Engineer: How can a binder cover exposed phenylalanine and proline rings while accommodating the charged side chains around them? That is the problem at this site on phycocyanobilin:ferredoxin oxidoreductase (PcyA) from Prochlorococcus marinus.

The target is: MLSESLTKTKLTDPLILDLLQNIRKHRSMLEDLKSIKIDPNLTNIISNEIGRELYIENEFHKAKGFRKLHIEVAEFSKNLRILHCVFFPDPKFDIPIFGMDLVKINDIVSAAIVDLSPASQNQALKYEKLLSGVDKSSFTSLREIPKWGRIFSNNVFFASLRNKSEKNDFCSVVDQYLSILIKLSKKAKPEFNEEIIQERIDFQKNYCAQQMKNEKTSMVLLKYFDEKWVNNYIKTVLFDF

The starting nanobody is: EVQLVESGGGLVQPGGSLRLSCAASGFTFENYYMGWFRQAPGQEREFVAWISSSGSWTMYSDSAKGRFTISRDNAKNTVYLQMNSLKPEDTGVYFCARDFWWKDGRFDYWGQGTQVTVSS

Structure prediction before any mutation:
Amino acid sequence: MLSESLTKTKLTDPLILDLLQNIRKHRSMLEDLKSIKIDPNLTNIISNEIGRELYIENEFHKAKGFRKLHIEVAEFSKNLRILHCVFFPDPKFDIPIFGMDLVKINDIVSAAIVDLSPASQNQALKYEKLLSGVDKSSFTSLREIPKWGRIFSNNVFFASLRNKSEKNDFCSVVDQYLSILIKLSKKAKPEFNEEIIQERIDFQKNYCAQQMKNEKTSMVLLKYFDEKWVNNYIKTVLFDF
Amino acid sequence: EVQLVESGGGLVQPGGSLRLSCAASGFTFENYYMGWFRQAPGQEREFVAWISSSGSWTMYSDSAKGRFTISRDNAKNTVYLQMNSLKPEDTGVYFCARDFWWKDGRFDYWGQGTQVTVSS
């Protein structure tokens, strides 16, 4: 696993490292796991310019049942840290989209989100009870999902995290969502009916289109890059479909 | 240029056997899943068999199960379809297809096809 050897020691945030290790652990359980070649200029982006320091690392893989397994770790000036992860299914397989984002400024986690978002009609019925069974009672700062983003499941988790106990509990929620994803992927069988596959493609295209309406990501990147570069990065790296 | 060239079709009596081959070139064959499809006159193309990049995972249509075997040889860049116990309803043009599964999950290149005719 070439990408795992690239974890930098300067990424010292314990929560991000725990989440990253947990995500990589579940990824390693997937069969047929292979790296995807992408533009080398988009895999690692580093600037040591004083006052504008940044570090962005992207990992792209494919695996049985998944067309794209994406992890982005980013660190920006003023102690802004982001962990972004989206696992996109191969539309031949009836598997949901795993999405997780963590935004941390200094010691404050302003946004922690995880979901198994539907990628086909009625898909959520297969896993809704499993997600609702995940204990989320310890969290005190649950946040409302934006109305533009009805792409999420009924069990999407979205919160601010105020203390070490909630940070640890979020890691447990992520672990449980990933465990459910792995179970669903092992049960899924490929579909070869073109109309059904096209429906699932349309679900993933809608997911990516709605996610690109999230202005918070572009606002951060625009501090470092021009608008043309930022739009290309969001479309081709984060929400490509 | 990606090319998929099928061979091994022909005329066979009911109950007979044929082995189809698909020679692939112009891409890194071992990275792709592969499929076999068929099309009878006046009908839409239908799925027959599918194989993962390593060959460890296969799937068959209900009509092919138990009679057909898909296999691949990554050293020779070739995918095979062994067809046994052939029936008149197996008649059609058989196509090899490349599954670009990590881009959009669709079959993006198709061969010219090879005719299989099963007649009593």

Analyst: All structures and outcomes here are computed predictions rather than measurements. Numbering is sequential along each chain, without an antibody scheme. Each round mutates the incumbent, the best binder so far, and is judged against it.

Engineer: Round 1 is Met59Leu, in CDR2. The methionine rests against the target's Lys189, Pro190 and Phe192. What happens?

Analyst: The variant underperforms in silico, so Met59 stays. No reliable binding arrangement emerges, leaving no new contacts to inspect. Leucine is also hydrophobic, but its branched shape may fit this patch less well.

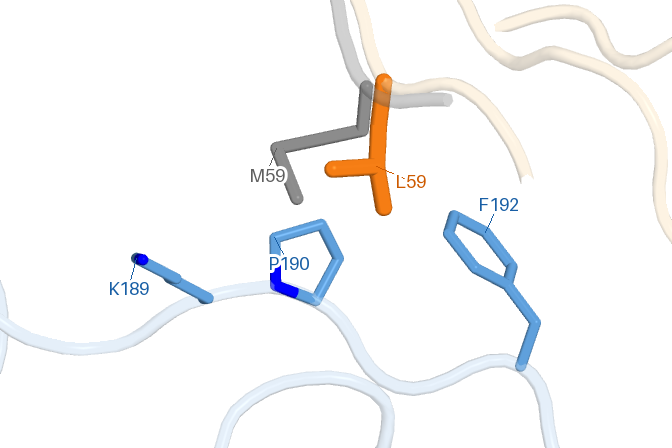
Met59Leu beside target Lys189, Pro190 and Phe192, with the old side chain gray, the new one orange and target residues blue. The close-ups each come from a single predicted structure, whose polar contacts are dashed; the text goes by what most predictions agree on, which may be fewer bonds.

Engineer: What about Trp102Tyr in CDR3, where the tryptophan lies against the target's Lys62 and Arg67?

Analyst: The predicted effect is negative, and the incumbent stands. The binder's placement becomes uncertain. Aromatic faces can pair with positively charged side chains, and tryptophan's larger face may serve these two better.

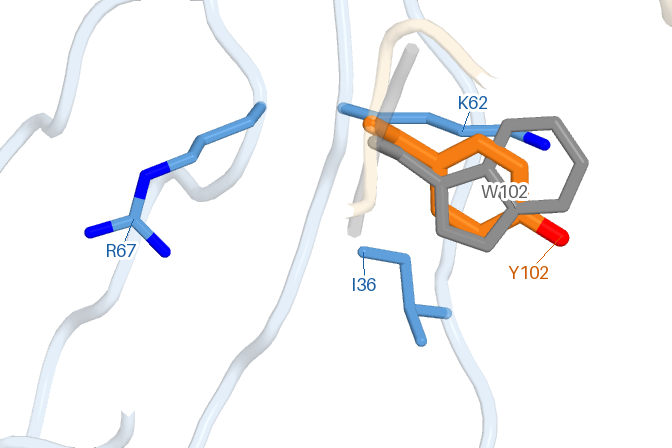
Trp102Tyr with target Ile36, Lys62 and Arg67.

Engineer: Ser52 in the binder's CDR2 has no consistent contact with the target. How does Ser52His fare?

Analyst: It is expected to be a weaker binder, so serine remains. The complex has no dependable geometry. The ring might crowd the loop, but the contacts offer no explanation.

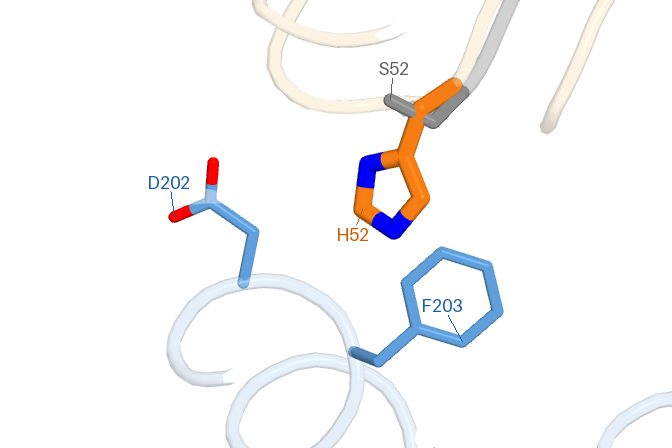
Ser52His, with the old binder overlaid on the new pose and target Asp202 and Phe203 drawn.

Engineer: Round 4 is Met59Phe, replacing the methionine that meets the target's Lys189, Pro190 and Phe192. What follows?

Analyst: The modelled interaction gets stronger, and this variant becomes the incumbent. Phe59 keeps the same partners. A flat, rigid ring plausibly covers the proline and phenylalanine better than flexible methionine or branched leucine.

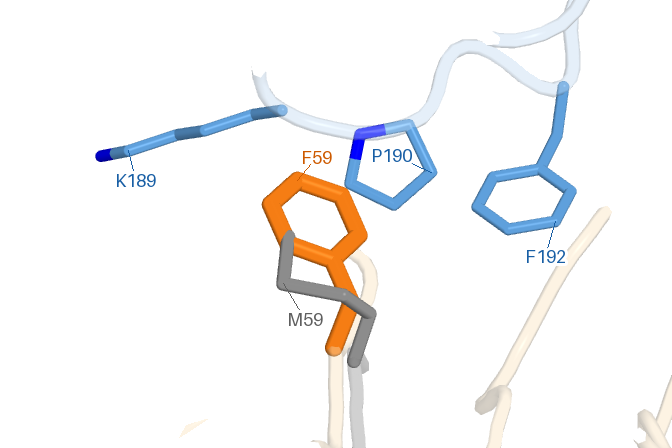
Met59Phe with target Lys189, Pro190 and Phe192.

Engineer: In this incumbent, CDR3's Asp104 touches the target's Phe241. What does Asp104Asn do?

Analyst: The predicted effect is neutral, and the mutation is not kept. Asn104 only grazes target Ile201 and Phe241. Binder Arg45 gains a salt bridge to target Glu194, and binder Asp99 settles against target Lys92. Binder Trp101 trades packing on target Ala63 for a hydrogen bond to its backbone, while binder Gly105 loses its backbone hydrogen bond to Lys92. These shifts may cancel out.

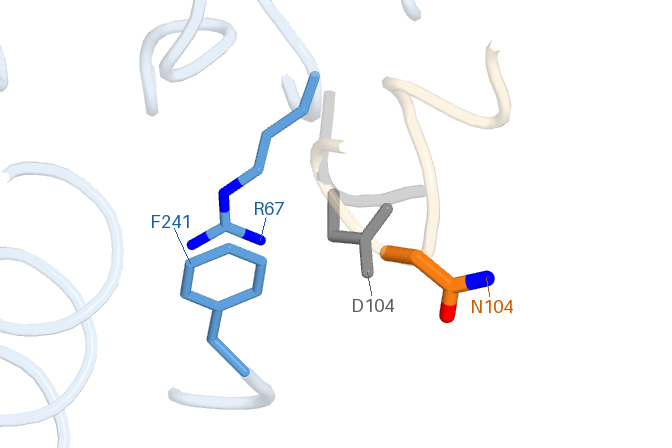
Asp104Asn with target Arg67 and Phe241.

Engineer: Round 6 applies Trp102Tyr to the Phe59 binder, whose Trp102 contacts the target's Ile36, Lys62 and Arg67. How does it compare?

Analyst: It is predicted to be severely damaging and is dropped. Again the binder cannot be placed reliably. Losses in both backgrounds suggest that this position needs the breadth of tryptophan's double ring.

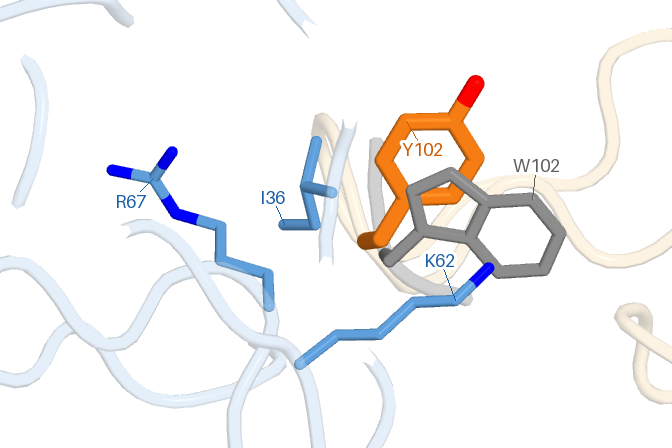
Trp102Tyr in the Phe59 binder, with target Ile36, Lys62 and Arg67.

Engineer: And Phe59Lys, replacing the ring that sits against the target's Lys189, Pro190 and Phe192?

Analyst: The modelled interaction gets much weaker, so Phe59 stays. There is no trustworthy arrangement to examine. Lysine probably sacrifices nonpolar coverage while bringing a positive charge near the target's own Lys189.

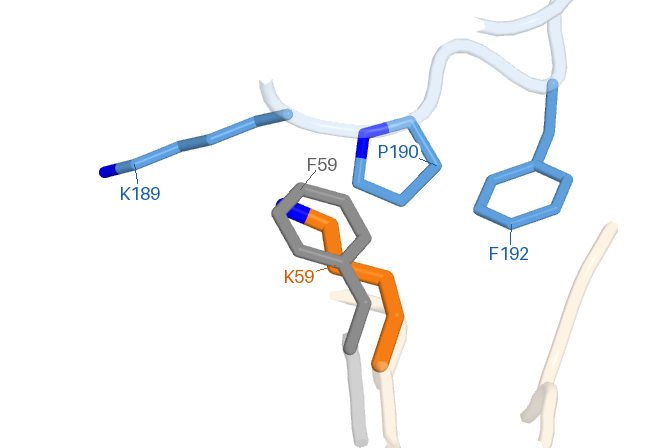
Phe59Lys with target Lys189, Pro190 and Phe192.

Engineer: Round 8 is Gly105Tyr in CDR3. The glycine's backbone hydrogen-bonds to the target's Lys92. What is the result?

Analyst: It underperforms in silico, and glycine is retained. Tyr105 hydrogen-bonds to target Arg67 and lies against that residue, Pro91 and Ile201. Binder Trp101 gains contact with Arg67 and hydrogen bonds to the target backbone at Ala63 and Phe66, but stops packing against Ala63. Binder Asp104 also loses target Phe241, and binder Arg106 loses Ile201. The added bulk may rearrange the loop at a cost the new contacts cannot repay.

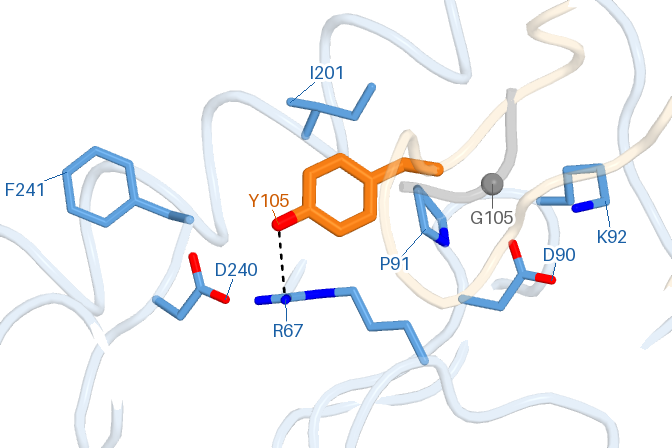
Gly105Tyr with target Arg67, Asp90, Pro91, Lys92, Ile201, Asp240 and Phe241.

Engineer: What about Asp104Tyr, at the aspartate touching the target's Phe241?

Analyst: That is predicted to be advantageous, and it joins Phe59 in the incumbent. Tyr104 only brushes target Ile201 and Phe241. Binder Trp101 exchanges its packing on target Ala63 for contact with Arg67 and hydrogen bonds to the backbone of Ala63 and Phe66. Binder Gly105 loses its bond to target Lys92. The benefit may be indirect, through loop positioning, but Gly105Tyr shifts Trp101 similarly, so those contacts alone cannot explain it.

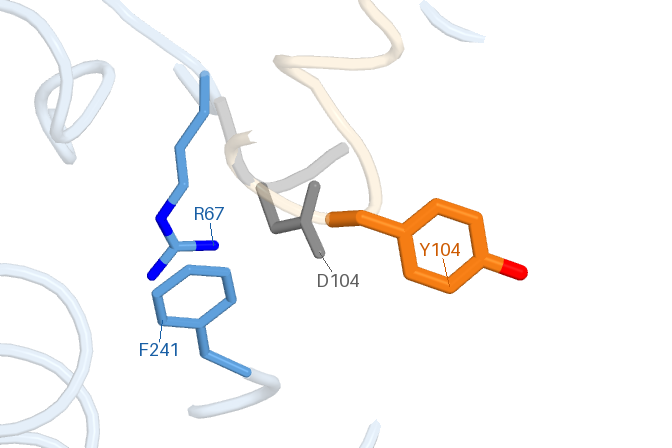
Asp104Tyr with target Arg67 and Phe241.

Engineer: Round 10 is Trp50Ala in CDR2. The tryptophan now meets the target's Lys92, Phe93, Pro190 and Phe192. How does it go?

Analyst: The predicted effect is strongly negative, and the incumbent is unchanged. No convincing complex emerges. Alanine's methyl group presumably leaves a gap where the rings meet the target.

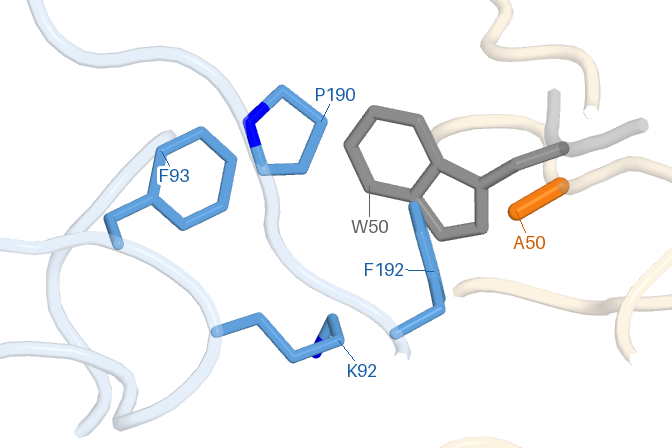
Trp50Ala with target Lys92, Phe93, Pro190 and Phe192.

Engineer: And Trp50Tyr, starting from those same contacts?

Analyst: This is expected to be a stronger binder, and Tyr50 is carried forward. It keeps target Lys92, Pro190 and Phe192 but gives up Phe93. Binder Trp57 gains contact with Pro190, and binder Phe107 with Lys92. A smaller aromatic may preserve the main packing while letting its neighbors settle closer.

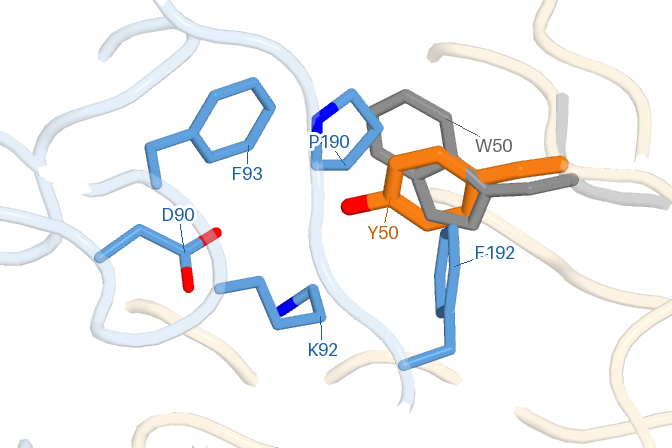
Trp50Tyr with target Asp90, Lys92, Phe93, Pro190 and Phe192.

Engineer: Tyr50Ile replaces that tyrosine against the target's Lys92, Pro190 and Phe192. What comes of it?

Analyst: It underperforms by a wide margin in silico, so tyrosine stays. Ile50 scarcely reaches Lys92 and Phe192. Binder Trp101 loses target Arg67 and its bonds to the backbone of Ala63 and Phe66. Meanwhile, the backbone of binder Glu30 bonds to target Lys34, and binder Tyr33 gains packing and a hydrogen bond to the backbone at target Lys64. This suggests that the binder shifts without a ring at position 50.

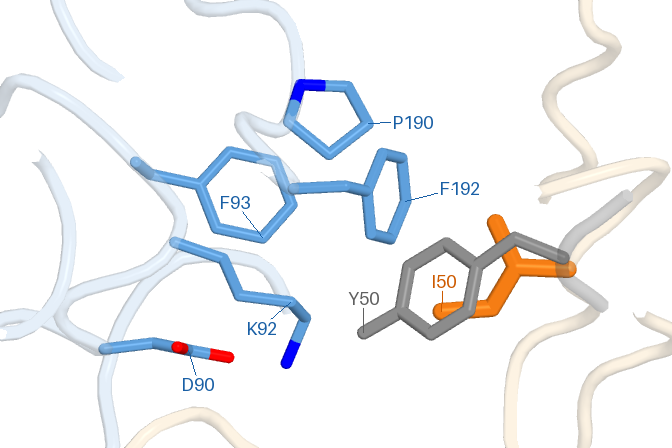
Tyr50Ile with target Asp90, Lys92, Phe93, Pro190 and Phe192.

Engineer: Round 13 is Phe107Ala in CDR3, where the ring contacts the target's Lys92 and Phe192. What is predicted?

Analyst: The modelled interaction gets far weaker, and Phe107 is kept. The binder's position is unresolved. Losing the ring probably opens one side of the aromatic cluster around target Phe192.

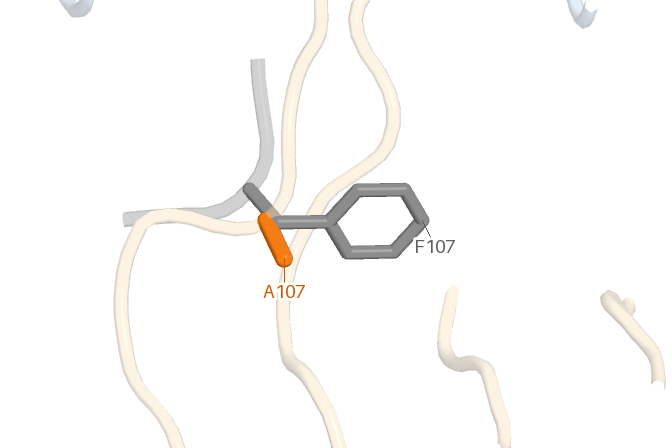
Phe107Ala, with the old binder overlaid on the new pose and no target residue near enough to draw.

Engineer: How about Arg106His in CDR3? The arginine currently hydrogen-bonds to the target's Gln198.

Analyst: It is predicted to be tolerated, with no clear gain, so arginine remains. His106 makes only glancing contact with target Lys92, Ile197 and Ile201. Binder Gly105 regains its backbone bond to Lys92, while binder Phe107 loses contact with that lysine. The Gln198 bond may be dispensable, or its loss may be offset.

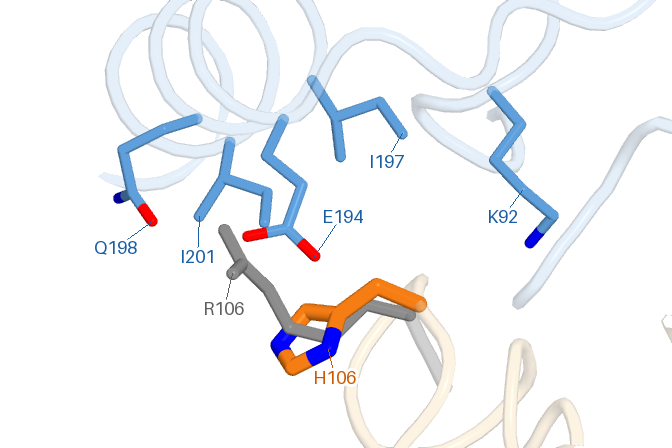
Arg106His with target Lys92, Glu194, Ile197, Gln198 and Ile201.

Engineer: Which design ranks highest overall?

Analyst: Trp50Tyr + Met59Phe + Asp104Tyr. It is expected to be a much stronger binder than the start, and its interface is predicted with confidence.

Its sequence is: EVQLVESGGGLVQPGGSLRLSCAASGFTFENYYMGWFRQAPGQEREFVAYISSSGSWTFYSDSAKGRFTISRDNAKNTVYLQMNSLKPEDTGVYFCARDFWWKYGRFDYWGQGTQVTVSS

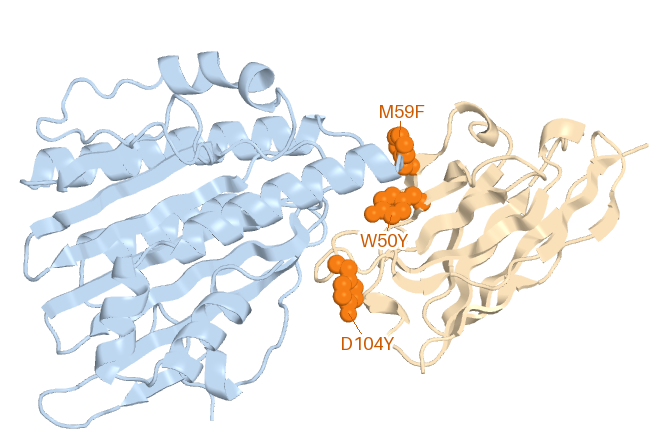
The whole final complex, with the target pale blue, the binder pale orange and side chains that differ from the start as orange spheres.

Engineer: What does this target want from a binder?

Analyst: The predictions favor an aromatic cluster around the target's Pro190 and Phe192: tyrosine at binder position 50 and phenylalanine at 59 and 107. Binder Phe37, Phe47 and Trp57 also line this patch, though no round varies them.

At the target's Lys62 and Arg67, they favor tryptophan at binder position 102, beside Trp101, which hydrogen-bonds to the target backbone. Binder Tyr33 adds a hydrogen bond to target Asp32, and binder Asp99 a salt bridge to target Lys92, though neither is tested. Tyrosine is preferred at binder position 104 for unclear reasons, while 106 accepts arginine or histidine.

In the binder, the predictions argue against alanine or isoleucine at 50, leucine or lysine at 59, tyrosine at 102 and alanine at 107. They also disfavor histidine at 52 and tyrosine at 105, so rings are favored only where their size and shape suit the position.